A nanobody against a CdiI immunity protein domain

The target was a CdiI immunity protein domain-containing protein from Gammaproteobacteria.

Target sequence: MTEMKLKYPESEVDFDVSPAYFIGGFDVYDREETLEVHLNTFDPNNEDEFKKIFEECFFNTRKIDALTVDHKVELVRVLKSALDKSDYDFNKILLDDHDECFYMPSEWNIVDPRCFFENIYSLINKRWK

Starting nanobody, numbered sequentially rather than by an antibody scheme: QVQLVESGGGLVQPGRSLRLSCAASGYTSGKYYAAWYRQAPGKQRELVASITSDGTTKYADSVKGRFTISRDNGKNTVYLQMNSLKPEDTAVYYCNVLFGEYWGQGTQVTVSS

Every structure and effect described here came from computed predictions of the complex, and none was measured.

The first mutant carried L98→F and G100→S in the binder's CDR3 loop. L98 had rested against target T61 and made a backbone hydrogen bond to target R31, while G100 only grazed target R31 and T34. The pair was predicted to diminish binding greatly, so the starting design remained the reference. The mutant could not be placed reliably on the target. Either larger side chain may have crowded the loop, but their effects could not be separated.

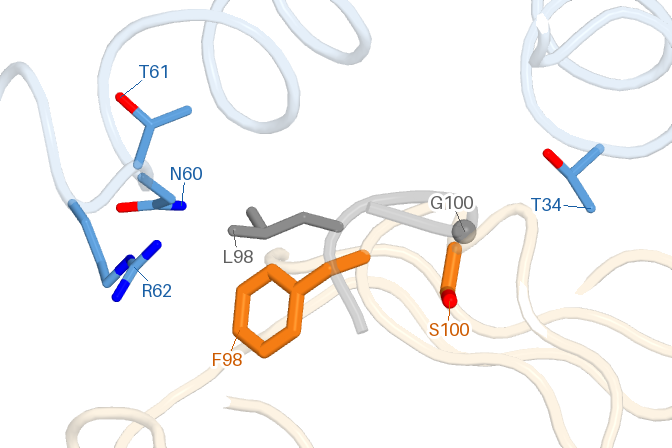
L98→F and G100→S beside target T34, N60, T61 and R62, with old side chains gray, new ones orange and target residues blue. These views use one predicted model apiece and draw its polar contacts as dashes; a bond that most other predictions lack is treated as absent in the text.

Next came T28→S in CDR1 with T56→E and T57→P in CDR2, replacing three threonines that had no consistent contact with the target. This mutant ranked higher and became the reference. The new residues made no consistent contact either, but binder Y33 now lay against target H38, and binder D54 came close to the similarly charged target E56. The contacts did not clearly explain the gain, which may have come from a change in loop shape.

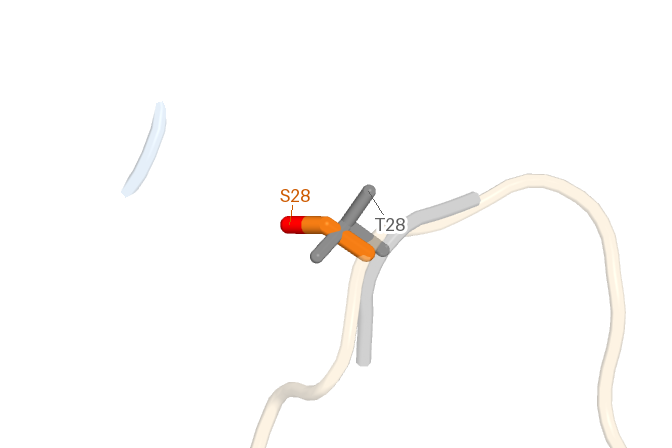
T28→S, with no target residue near enough to be drawn.

G26→L, Y33→L and G100→F were then made together. Binder G26 had formed a backbone hydrogen bond to target R62, Y33 had touched target H38, and G100 had lightly brushed target R31 and T34. The result ranked far below the reference and gave no dependable model of the complex. Glycine permits tight turns that bulky residues resist, so replacing two glycines could have distorted the loops, though the lost tyrosine ring may also have mattered.

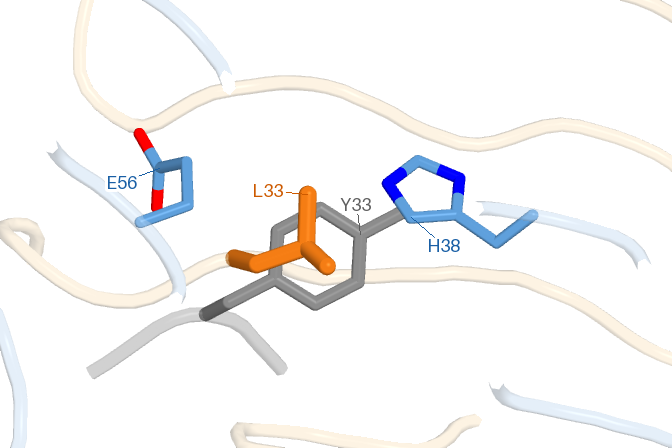
Y33→L near target H38 and E56.

Another mutant combined S28→T, at a position with no lasting target contact, and L98→D, which replaced the leucine that met target R31 and T61. Predicted binding was sharply diminished, and no clear binding mode emerged. Since the starting design had already accommodated threonine at position 28, the aspartate was the likelier cause. A charged group is costly to remove from water unless it finds a well-placed partner.

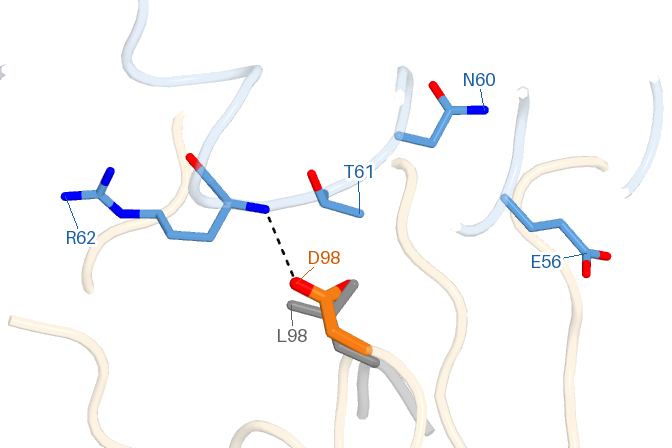
L98→D with target E56, N60, T61 and R62.

Y32→D and L98→S changed two binder residues facing the same stretch of target. Y32 had lain along target N60, T61 and R62 and hydrogen bonded to D65, while L98 had contacted target R31 and T61. The mutant ranked much lower, with its position on the target uncertain. Two short polar side chains probably could not replace the packing that this arrangement relied on.

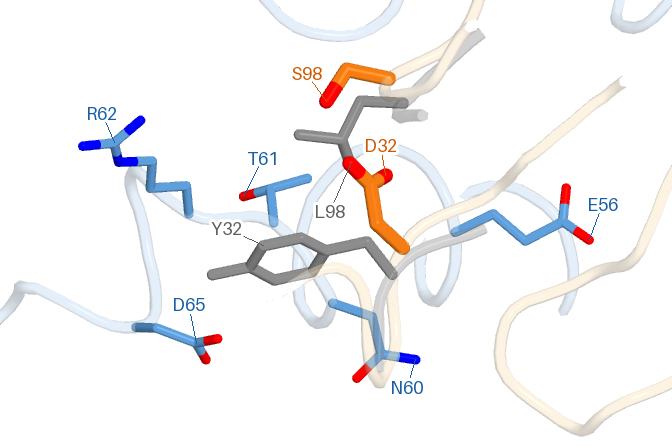
Y32→D and L98→S among target E56, N60, T61, R62 and D65.

Y32→V was paired with E101→D, exchanging that same tyrosine and shortening a binder glutamate that only just reached target R31. These substitutions were predicted to diminish binding severely, and no trustworthy contacts could be read. Valine has neither the broad ring nor the hydroxyl of tyrosine, which suggested a loss of grip around target N60 to D65, although the aspartate could have contributed.

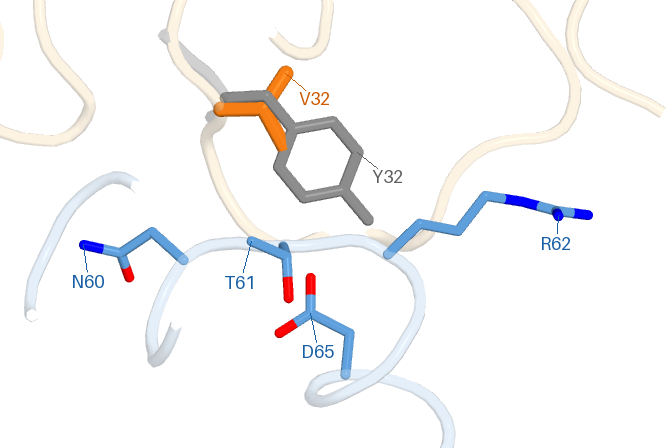
Y32→V, overlaid on the reference pose, with target N60, T61, R62 and D65.

The next mutant spanned all three loops with Y33→I, T52→L, D54→N and L98→N. Binder Y33 had leaned on target H38, T52 had skimmed target E56, D54 had held a like charge near that glutamate, and L98 had met target R31 and T61. The combination was predicted to boost binding, and all four substitutions were carried forward.

The nanobody shifted on the target. Its I33 packed against target E56 and made a backbone hydrogen bond to it, L52 reached target F42, K52 and E56, N54 lightly touched target E56, and N98 kept the backbone bond to target R31. In the binder framework, Y37 gained a hydrogen bond to the backbone of target E33, and L47 settled against target V37 and H38. Binder V2 lost its packing on target R62, as did Y32 on target N60 and T61. Better hydrophobic packing and relief of charge repulsion plausibly helped, but no single substitution could be credited.

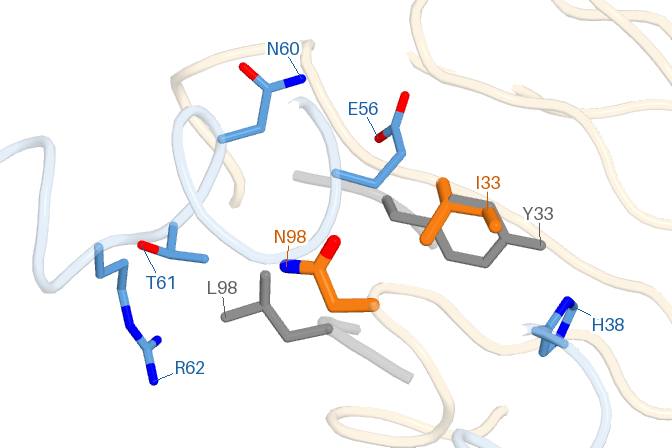
L98→N and Y33→I with target H38, E56, N60, T61 and R62.

Y32→P, S50→T, G100→Y and Y102→R followed. The first three positions had made only glancing contact with target E56, H38 and T34, respectively, while binder Y102 had hydrogen bonded to target R62. This set ranked far lower and yielded no reliable complex. Arginine may have been repelled by target R62, and proline or the large tyrosine may have disturbed a loop.

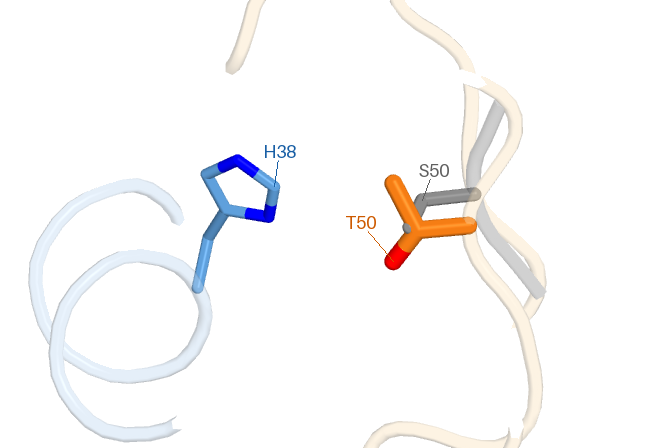
S50→T next to target H38.

G100→E and E101→G swapped two neighbors in CDR3. The glycine had grazed target T34, and the glutamate had formed a salt bridge with target R62. The swap greatly diminished predicted binding and left the docking unresolved. Net charge was unchanged, so the placement of the acid, the glycine or both appeared to matter.

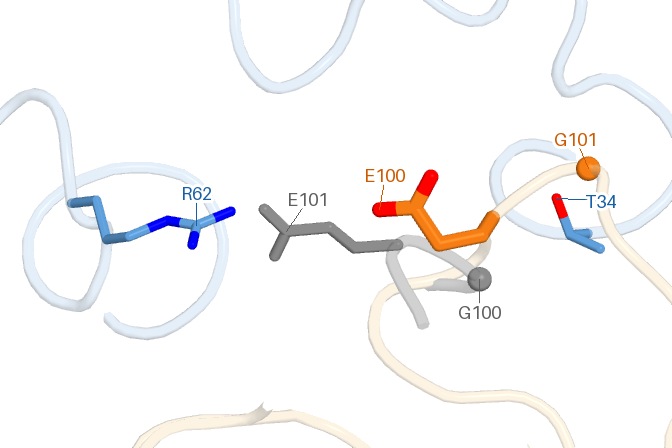
G100→E and E101→G with target T34 and R62.

In another mutant, Y32→R, I33→N and L52→D replaced three binder residues around target E56. Y32 had touched it lightly, I33 had packed and hydrogen bonded there, and L52 had contacted it along with target F42 and K52. The reference ranked far higher than this mutant, which found no well-defined position. Aspartate likely gave up the leucine's hydrophobic contact while putting a negative charge beside target E56, though the other two changes may have shared the cost.

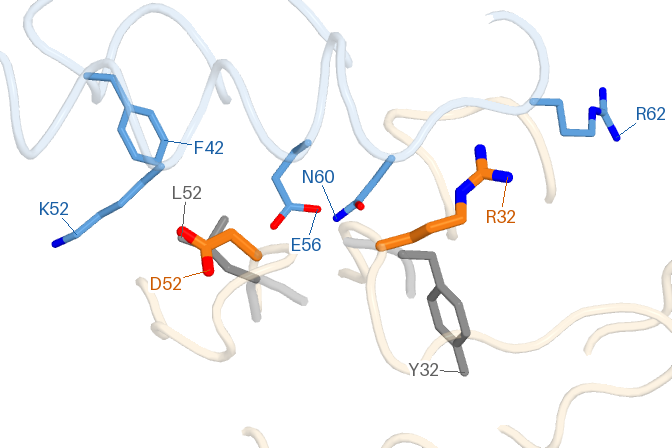
L52→D and Y32→R, overlaid on the reference pose, with target F42, K52, E56, N60 and R62.

S29→I and G30→S altered two CDR1 residues that had no stable contact with the target. The mutant ranked higher and took over as the reference. Neither new residue engaged the target consistently, but the adjacent binder K31 gained packing and a backbone hydrogen bond with target N60. The benefit was probably indirect, with the substitutions favoring a loop shape that presented K31 better.

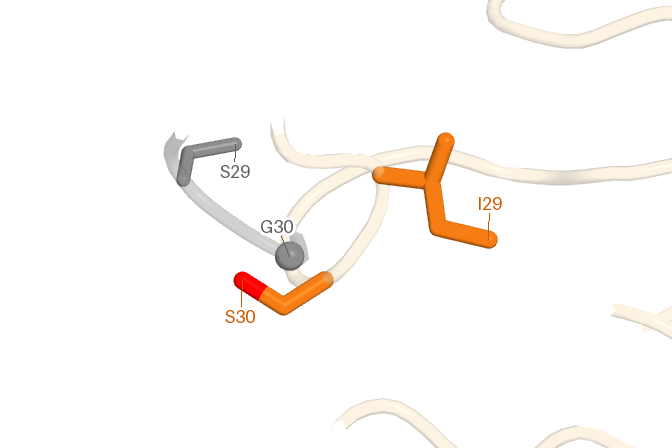
S29→I and G30→S, with the earlier binder overlaid on the new pose and no target residue close enough to show.

S30→G, K31→Y, I33→F and E56→I were tested as a group. Binder S30 had no regular partner, whereas K31 had contacted target N60 and formed a salt bridge with target D65. Binder I33 had met target H38 and E56, and the binder's own E56 by now had a salt bridge to target K52. Binding was predicted to be much diminished, and the modelled complex was unreliable. Removing two charge pairs was a plausible cause, as was crowding by the new rings.

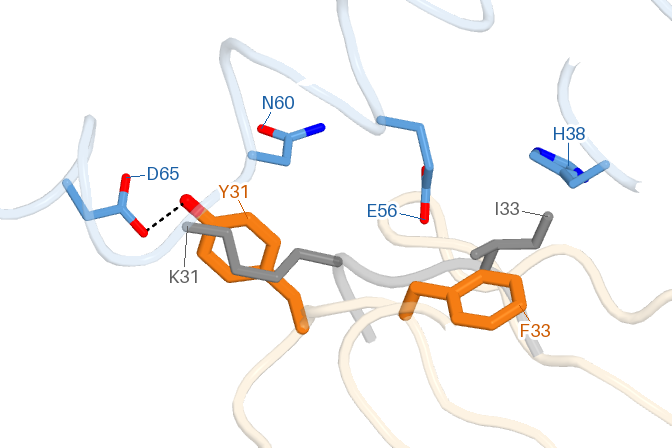
K31→Y and I33→F near target H38, E56, N60 and D65.

E56→T and N98→L returned two binder positions to their starting residues. The glutamate had paired with target K52, while the asparagine had only marginal contact with target R31. This mutant ranked far lower, with no settled placement. Both residues had been tolerated at the start, so the shifted interface may have come to depend on the salt bridge, the smaller polar residue at position 98, or both.

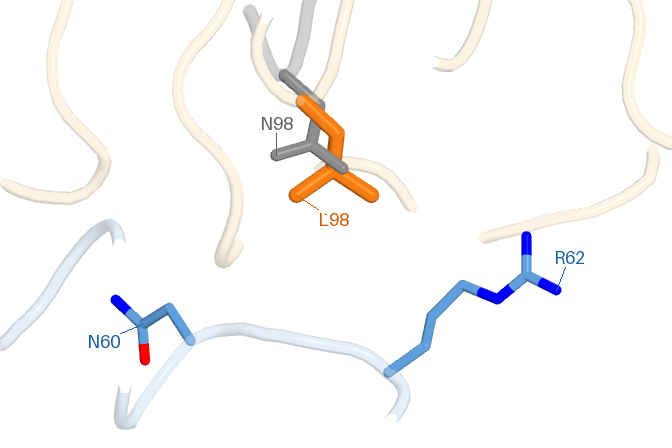
N98→L beside target N60 and R62.

L52→I, S53→L, G100→A and E101→D came next. Binder L52 had rested on target F42, K52 and E56, and S53 had hydrogen bonded to target E56 and N60. G100 had brushed target T34, and E101 had paired with target R62. Together the changes were predicted to diminish binding heavily, and new contacts could not be assigned. Leucine lacks serine's hydroxyl, which offered one explanation, and even the conservative changes could have altered fit or reach.

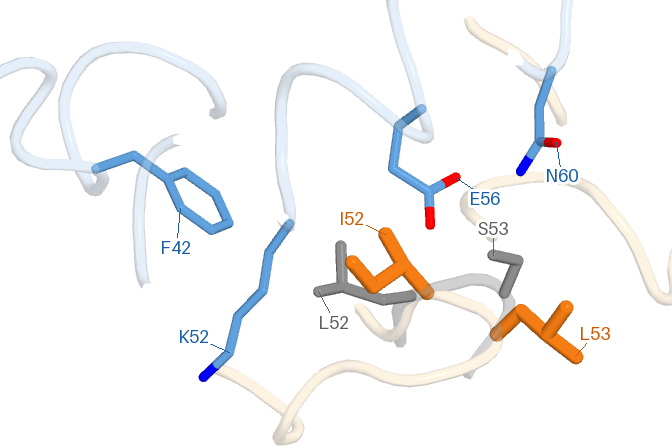
L52→I and S53→L, overlaid on the reference pose, with target F42, K52, E56 and N60.

S50→T, F99→W and G100→A included a phenylalanine that had nestled among target L35, H38, E56 and C57, with a backbone hydrogen bond to target T34. Binder S50 and G100 had only skimmed target H38 and T34, respectively. The mutant ranked much lower, though its contacts could still be read.

Binder W99 kept the backbone bond and packed against target T34, L35 and H38, but no longer against E56 or C57. T50 pressed on target H38, and A100 still grazed target T34. Binder Y37 moved its hydrogen bond from target E33 to T34, while E101 and W103 gained contacts with target R31 and E33. Binder K31 and I33 lost their backbone bonds to target N60 and E56. The larger ring may have tipped the binder toward one side of the site at the expense of the other.

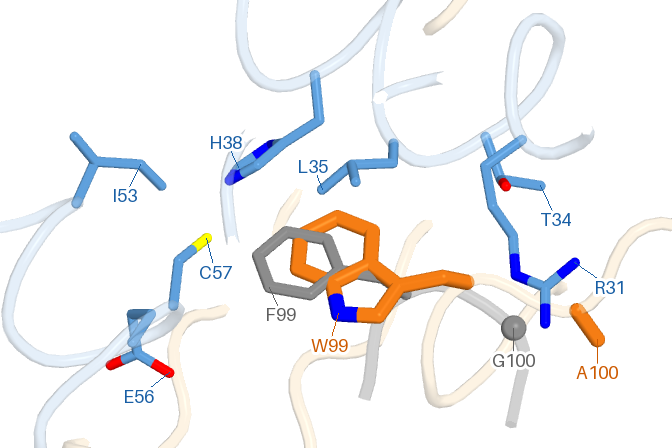
F99→W and G100→A among target R31, T34, L35, H38, I53, E56 and C57.

I33→Y, A35→S, F99→V and G100→T involved the same region. Binder I33 and F99 had each bridged target H38 and E56, while A35 and G100 had faint contacts with target H38 and T34. Predicted binding was strongly diminished, and no convincing arrangement was found. Valine was probably too small to fill the phenylalanine's place, although the accompanying substitutions prevented a firm conclusion.

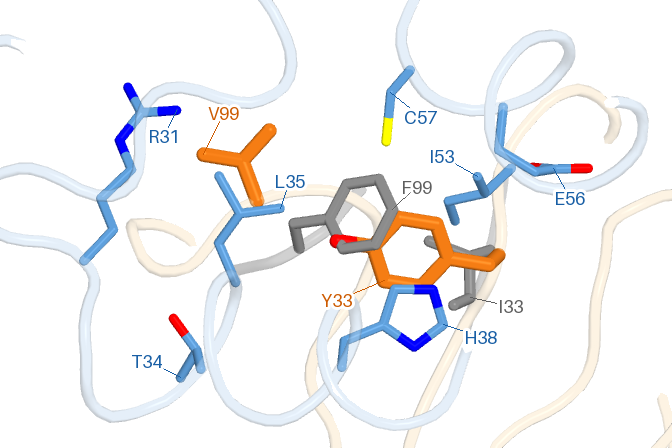
F99→V and I33→Y with target R31, T34, L35, H38, I53, E56 and C57.

L52→G, G100→Y and E101→D replaced the leucine lying on target F42, K52 and E56, the glycine near target T34, and the glutamate paired with target R62. The mutant fell far lower in rank and could not be docked with confidence. Lost packing in CDR2, added bulk in CDR3 and a shorter reach to the arginine were all possible reasons.

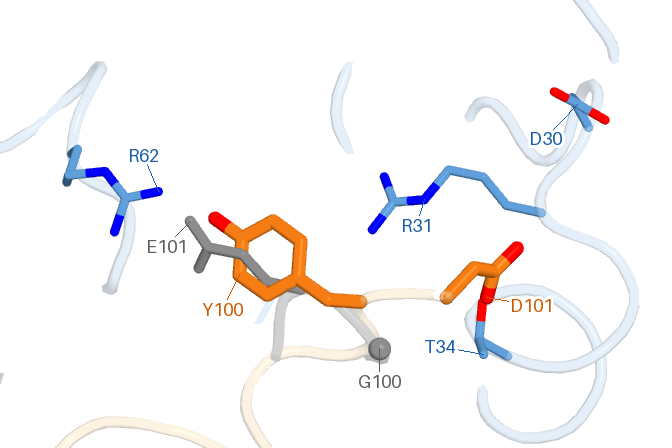
E101→D and G100→Y, overlaid on the reference pose, with target D30, R31, T34 and R62.

I33→L, S53→T, K58→E and F99→R were also combined. Binder I33 had contacted target H38 and E56, S53 had bonded to target E56 and N60, K58 had lain across target T41 and F42, and F99 had occupied the pocket around target L35. This mutant ranked far below the reference, with no credible binding mode. Placing a charged arginine in a partly hydrophobic pocket seemed a likely cost, but it was not tested alone.

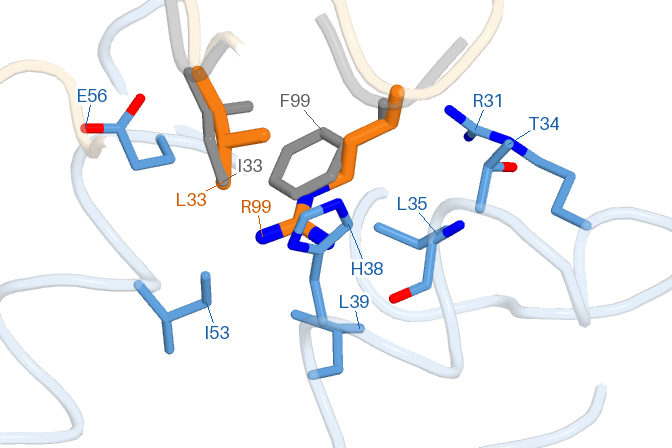
F99→R and I33→L, overlaid on the reference pose, with target R31, T34, L35, H38, L39, I53 and E56.

The best design overall was the reference established by S29→I and G30→S, which also carried T28→S, Y33→I, T52→L, D54→N, T56→E, T57→P and L98→N. It ranked far higher than the starting nanobody, and its interface was predicted with confidence.

Final sequence: QVQLVESGGGLVQPGRSLRLSCAASGYSISKYIAAWYRQAPGKQRELVASILSNGEPKYADSVKGRFTISRDNGKNTVYLQMNSLKPEDTAVYYCNVNFGEYWGQGTQVTVSS

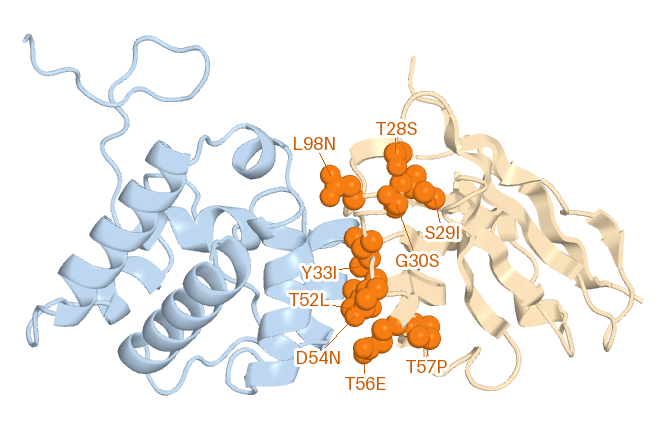
The whole final complex, with the target pale blue, the binder pale orange and side chains that differ from the start as orange spheres.

The predictions favored a binder with a closely fitted hydrophobic center: phenylalanine at 99 against target L35, H38, E56 and C57, isoleucine at 33 by target H38, and leucine at 52 on target F42. Near target E56 they favored a small hydrogen-bonding serine at 53 and a neutral residue at 54. Complementary charges surrounded this center, with binder K31, R45, E56 and E101 pairing with target D65, E33, K52 and R62, respectively. Binder Y37, L47, K58 and W103 extended the contact along target residues 33 to 42, and loop residues outside the interface also influenced the ranking.

The predictions disfavored mutants that replaced F99, removed the charge pairs, or put aspartate at binder position 52 or 98. Every mutant lacking G100 also ranked far lower, despite that residue's slight contact. Because substitutions always came in groups, these preferences remained inferences, but they favored keeping the central fit, the surrounding charges and the CDR3 glycine intact.